Ribosome-binding factor A, from bacteria, poses a mixed chemical problem. The site spans strands and helices where aromatic and aliphatic side chains lie among serine hydroxyls and charges of both signs, so a binder has to cover greasy surface without stranding the polar groups beside it.

Target sequence: MLTQDVCQKVAAIVGQELSQRFAGQLVFDPITVIPAVDEYGDGDGEEYLRVMIVFEGDQDALDARWTSGLIRRIRPKLFDAGVTAFPSLSFVEKSEWPRLERSLKRASA

Starting minibinder, 63 residues: MEELLELMKKYAEKYDNSEARINLKQIEQALEEDSIDEEELKSIIKNFKDNVEFLEEEEEARQ

Here is the predicted structure of the unmutated complex.
């Protein structure tokens, strides 16, 4: 069961990794974690986490070499915190977030 | 995979969307390194698809 407390732990872990790497270049706020169910593929309804990472700053500062391995770096930390759900990461530029946030709230209602 | 990259590039240019460009760069980097976890790769592709659907819905709403 993915709870609000779990979501807050995941957001903190992800935020720490991002702040450690990009301090002074990018600001990440908010980091919103949304429990979701995978309806595709094998159809087992496995729960996962949508991690919406809202950033301010120059997108070119998001080093793709580093971000493409981010899940691999954070999953051990999630496991240590008791979180086994897959963290799907989405990077959203802050000016684009209000419309996306509204769309996500409609889908969850 | 080359066909997927061309589609992603087309959509990133069409919508001038930051997340789409980020997803494109992530896939390009993963292919160069040949080291990305398959589960992570699937996640990036799903996120791109979901974002394109969102962008298409937003464009239709403006018309």
């Amino acid at each position: 069961m993915l709870t609000q407390d779990v979501c807050q732990k995941v957001a903190a872990i992800v935020g720490q990794e991002l702040s450690q790497r990009f301090a002074g270049q990018l600001v990440f706020d908010p980091i919103t974690v949304i429990p979701a169910v995978d309806e595709y593929g094998d159809g087992d309804g496995e729960e996962y986490l949508r991690v919406m990472i809202v950033f301010e700053g120059d997108q070119d500062a998001l080093d793709a070499r580093w971000t493409s391995g981010l899940i691999r770096r954070i999953r051990p930390k999630l496991f240590d915190a008791g979180v086994t759900a897959f963290p799907s990461l989405s990077f959203v530029e802050k000016s684009e977030w209000p419309r996306l946030e509204r769309s996500l709230k409609r889908a969850s209602a | 995979m080359e066909e997927l990259l061309e589609l992603m590039k087309k959509y990133a240019e069409k919508y001038d969307n930051s997340e789409a460009r980020i997803n494109l760069k992530q896939i390009e980097q993963a292919l160069e390194e040949d080291s990305i976890d398959e589960e992570e790769l699937k996640s990036i592709i799903k996120n791109f698809k979901d974002n394109v659907e969102f962008l298409e819905e937003e464009e239709e709403a403006r018309q």

All structures and binding effects here are computed, not measured. In the starting model, binder helix 2 sets I22 against target F55, Q59, L62 and F91, while helix 3 crosses the target strand around S88. Each mutant is built on the baseline, the best design so far, and compared with it.

Note: S18L with N47H is expected to weaken the complex greatly. In the baseline, S18 on binder helix 2 hydrogen-bonds to target Q59 and E96, and N47 on helix 3 to target S88 and the L89 backbone. Leucine has no hydroxyl and histidine adds bulk, but the mutant cannot be placed reliably, so the cause stays unresolved. Neither mutation is kept.

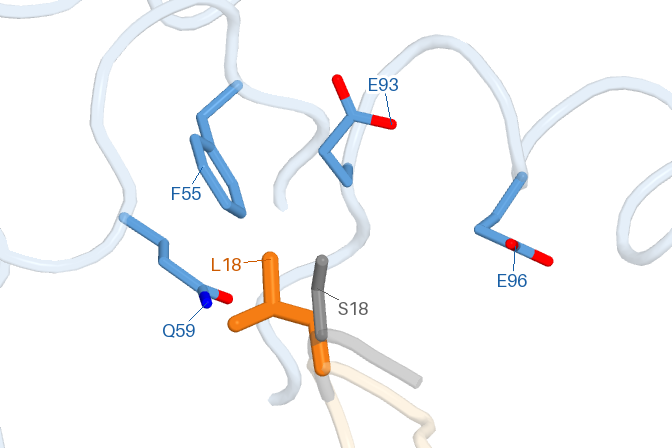
Binder S18L near target Q59, E93 and E96, with the old side chain gray, the new one orange and target residues blue. Here and below, any dashes link polar atoms that lie close in one sampled model; the text counts only contacts that most of the models share.

With Q29D and E40L installed, the binder is predicted to be about equivalent. On helix 2, the shorter D29 only grazes target A64 and R65, and on helix 3, position 40 moves from target I71 to S68. Binder K25 also loses its salt bridge to target D60, with no evident net cost. The baseline stands.

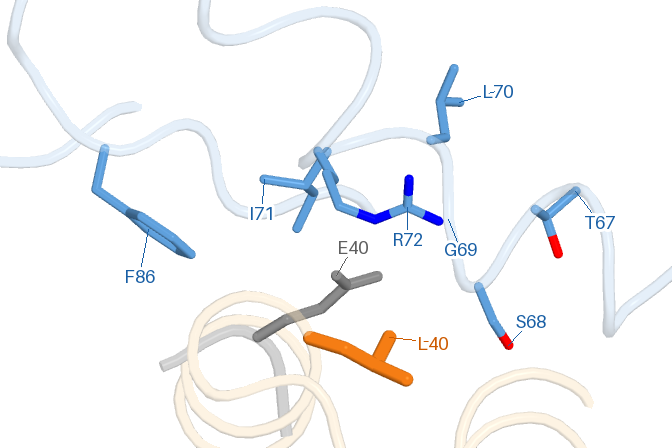
Binder E40L beside target S68, I71 and R72.

The interface after S35D and N47A is plausibly more stable in the model. Binder loop position 35 gives up its backbone hydrogen bond to target R72. Binder A47 replaces asparagine's bonds with a backbone bond to target S88 and contact with S90, while binder K42 and S43 gain contact with target F86 and I71, respectively. A small residue may let helix 3 settle against the strand, though neither mutation is tested alone. Both enter the baseline.

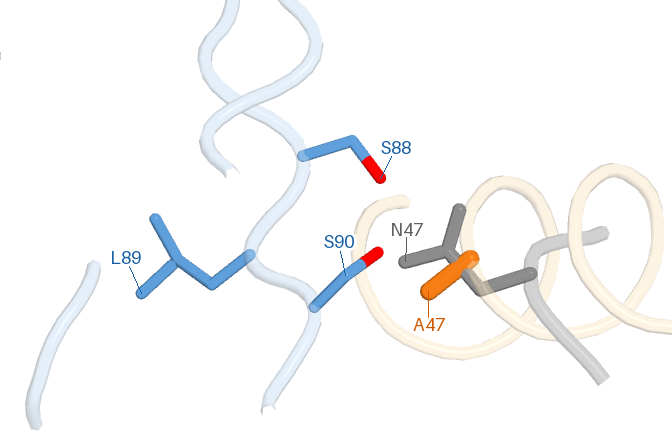
Binder N47A against target S88, L89 and S90.

With K42R and K49R in place on helix 3, the modelled binder plausibly binds about the same. Binder R42 preserves lysine's salt bridge to target E46 and its contact with F86, as suits a conservative swap. Binder R49 loses the bridge to target D38 and only brushes Y40, suggesting that this pairing is dispensable. Neither is carried forward.

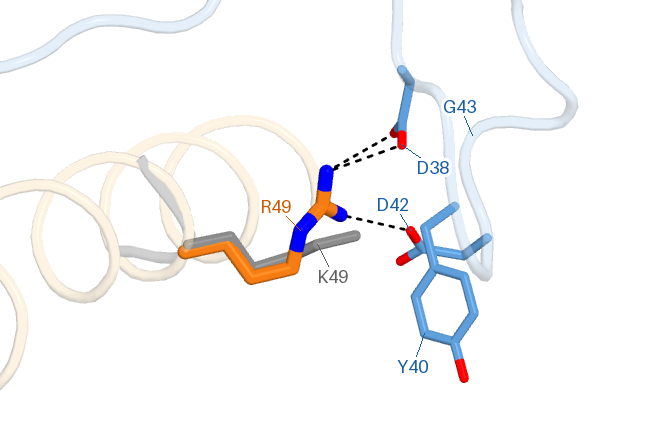
Binder K49R near target D38, Y40 and D42.

Consider S43L and E57Q, both on helix 3. Together they hurt predicted binding. Leucine touches more of the target strand, including P87, but forfeits serine's hydrogen bond to the target L89 backbone. Neutral Q57 still bonds to target S103 but loses the salt bridge to R106, and binder D37 loses its bridge to target R72. The added packing apparently fails to repay the polar losses, and the pair is dropped.

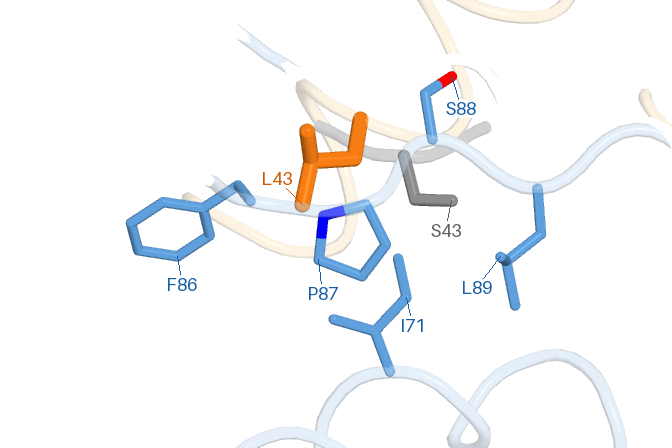
Binder S43L among target I71, F86, P87, S88 and L89.

Note: E39D with I44M is expected to leave the complex essentially unchanged. On binder helix 3, D39 still reaches target R75 and F86, so either acid seems to serve. Binder M44 meets target S68, where isoleucine had no lasting contact, without a net gain. The baseline stays.

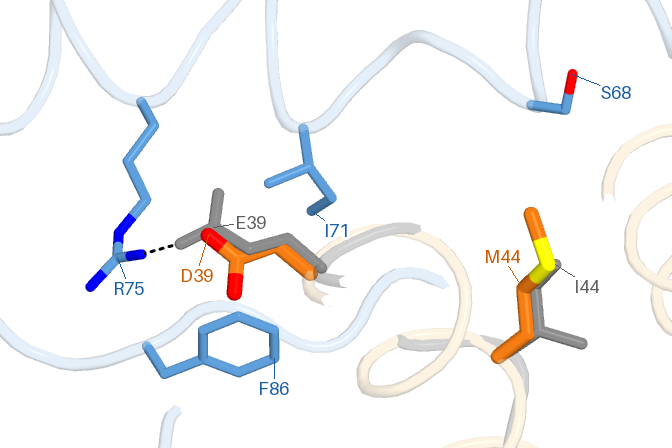
Binder E39D and I44M with target S68, I71, R75 and F86.

With E19Q and F54Y installed, the binder is predicted to be superior. On helix 2, Q19 leaves target S90 and F91 to lie against V92, and neighbouring binder S18 trades its hydrogen bond to target Q59 for bonds to E96 and the E93 backbone. On helix 3, Y54 stays against target L100 and S103 but leaves R99. Removing a negative charge near target E93 and E96 may help, although the credit cannot be divided. Both join the baseline.

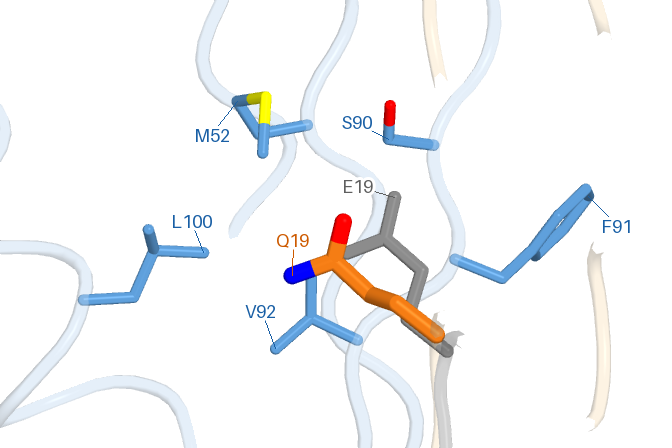
Binder E19Q near target S90, F91 and V92.

The modelled interface after D50K and E53L is plausibly as stable as before. On binder helix 3, K50 still touches target R50 but loses aspartate's salt bridge to it and the hydrogen bond to target Y48. Binder L53 rests more fully on target Y40 than glutamate does. These effects may cancel, or both may be small. Neither mutation is kept.

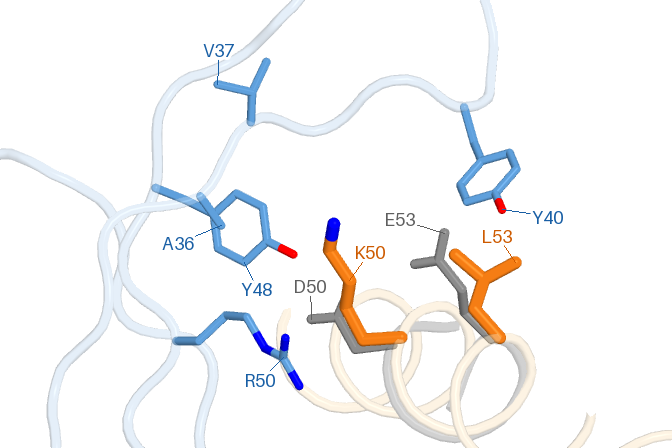
Binder D50K and E53L with target Y40, Y48 and R50.

With E33D and E56F in place, the modelled binder plausibly binds worse. Loop residue D33 skims target S68, where glutamate had no stable partner, and F56 on helix 3 loses a faint contact with target Y40. Such marginal changes do not explain the decline. The baseline holds.

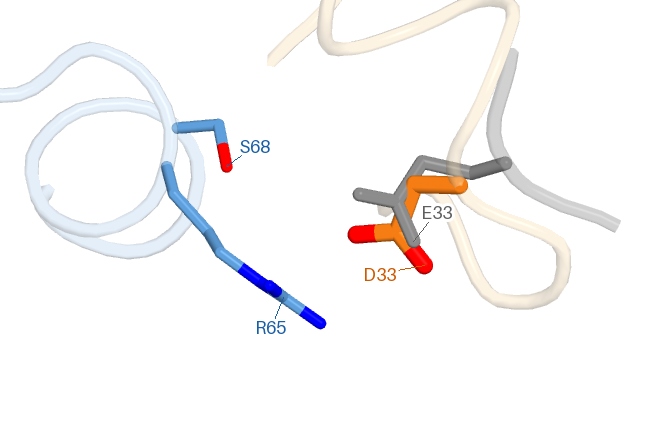
Binder E33D near target R65 and S68.

Take Q29N with K42F. This pair hurts predicted binding. Binder N29 keeps target A64 but exchanges R65 contact for a hydrogen bond to S68. Binder F42 still lies against target F86 but cannot pair with E46, and binder S18 lets go of target E93. Losing the positive charge may contribute, but the causes are entangled. Both are set aside.

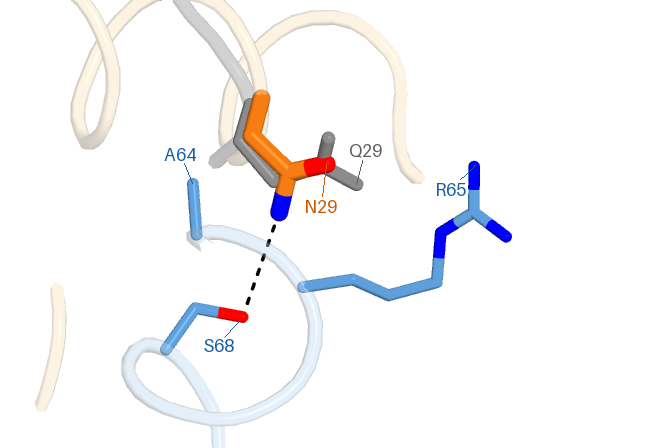
Binder Q29N beside target A64, R65 and S68.

Note: S18N with K42F is expected to weaken the complex. Binder N18 retains its backbone bond to target E96 but loses serine's side-chain bonds to E96 and the E93 backbone. Binder F42 again lacks the bridge to target E46, and binder K46 and K49 lose theirs to target E46 and D38, respectively. The recurrence casts suspicion on K42F without isolating it. The baseline is unchanged.

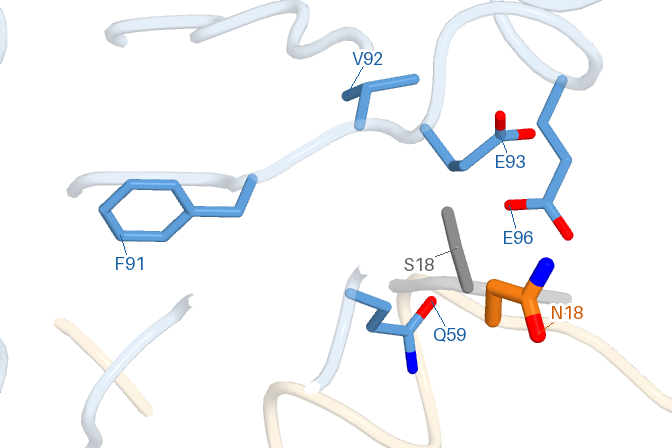
Binder S18N among target Q59, E93 and E96.

With K42R and D50N installed, the binder is predicted to be roughly equivalent. Binder N50 keeps the hydrogen bond to target Y48 and touches R50 without a salt bridge. Binder R42 stays on target F86, but both it and binder K46 lose their bridges to target E46. A broken bridge alone therefore seems insufficient to explain the K42F mutants. This pair is not adopted.

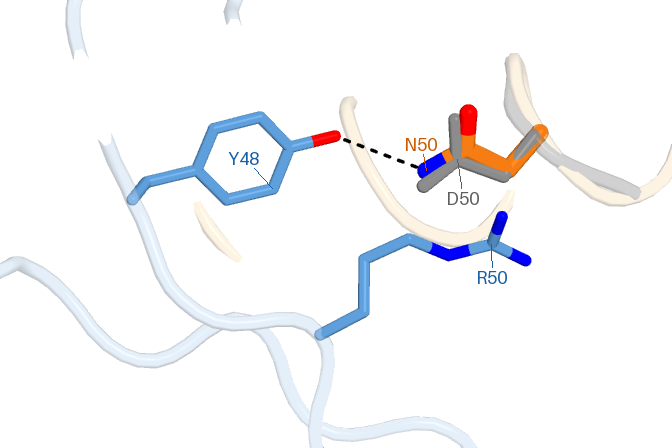
Binder D50N with target Y48 and R50.

The computed interface after K25A and A47E is plausibly less stable. On helix 2, alanine removes the salt bridge to target D60. Binder E47 gains a bridge to target R50 and hydrogen bonds to S88 and S90, while binder D37 loses its bridge to target R72. Fitting and desolvating a glutamate here may cost more than it returns, though K25A could also be responsible. Neither is retained.

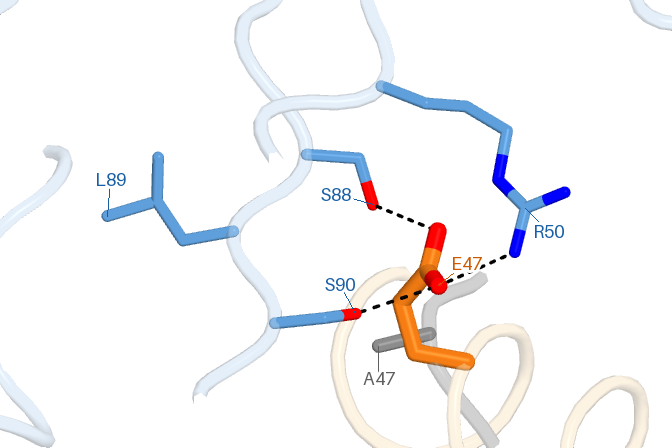
Binder A47E near target R50, S88 and S90.

With E40N and D50N in place, the modelled binder plausibly binds better. Binder N40 touches target S68 as glutamate does, and binder N50 keeps target Y48 and R50, minus the salt bridge. The contacts offer no clear reason for the gain. Since D50N is neutral alongside K42R, E40N may matter more, but that is inference. Both pass into the baseline.

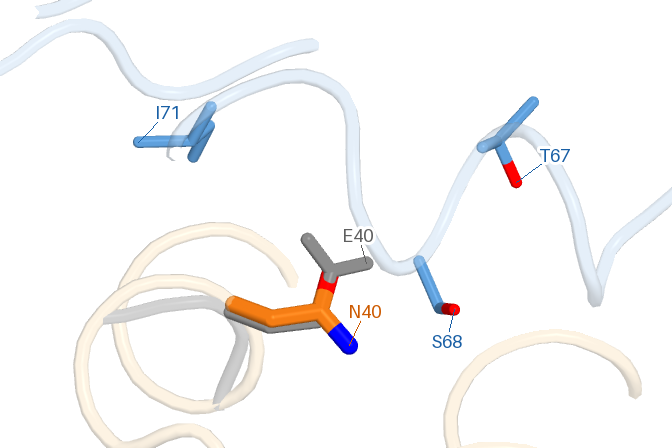
Binder E40N beside target T67, S68 and I71.

Consider K25L with K49W. They hurt predicted binding severely. Binder L25 loses the salt bridge to target D60 and scarcely reaches A64. Binder W49 loses lysine's hydrogen bond to the target Y40 backbone and finds no lasting partner, and binder K46 loses its bridge to target E46. Hydrophobic side chains seem poorly matched to these acidic edges. The baseline stands.

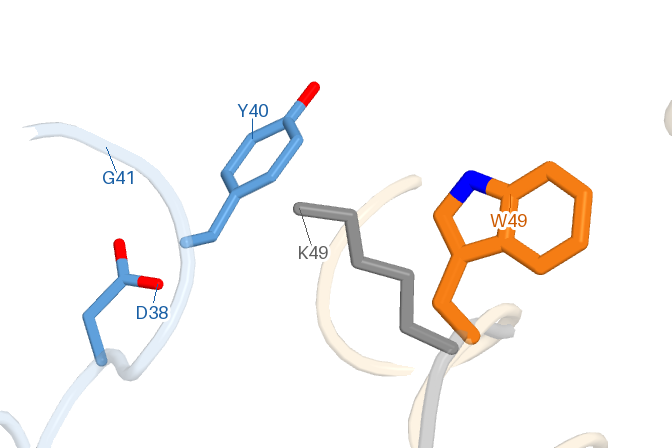
Binder K49W near target D38, Y40 and G41.

Note: N17R with I22V is expected to weaken the complex. Binder loop residue R17 leans on target E96, which asparagine only grazes. Binder V22 keeps all of isoleucine's partners but, being smaller, may fill that largely hydrophobic patch less well. Binder K25 also loses its bridge to target D60. Neither mutation is isolated, and neither is kept.

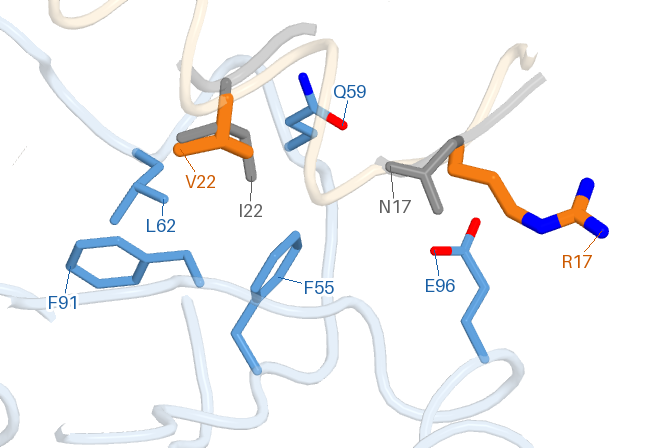
Binder I22V and N17R with target F55, Q59, L62, F91 and E96.

The best design carries E19Q, S35D, E40N, N47A, D50N and F54Y. Its modelled interface is confident, and it is predicted to bind far better than the start.

Final sequence: MEELLELMKKYAEKYDNSQARINLKQIEQALEEDDIDEENLKSIIKAFKNNVEYLEEEEEARQ

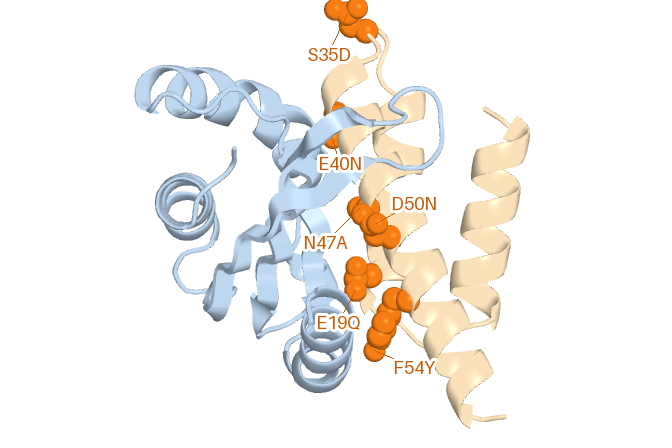
The final complex, with the target pale blue, the binder pale orange and side chains that differ from the start as orange spheres.

The predictions favor small residues where the binder lies close to the target: S18 hydrogen-bonding to target E93 and E96, and S43 and A47 along the target strand at S88 and L89. They favor designs that retain larger packing groups, with binder I22 on target F55, L62 and F91, and an aromatic ring at binder 54 on target L100. Around these, the favored binder has K25 facing target D60, positive residues at 42 and 46 near target E46, and acids at 37 and 39 facing target R72 and R75. Neutral amides appear to suit binder positions 19, 40 and 50.

Because the mutations come in pairs, the warnings are tentative. The predictions disfavor enlarging binder 18, 43 or 47, shrinking I22, and replacing the lysines at 25, 42 or 49 with hydrophobic residues, even when the mutant picks up new contacts.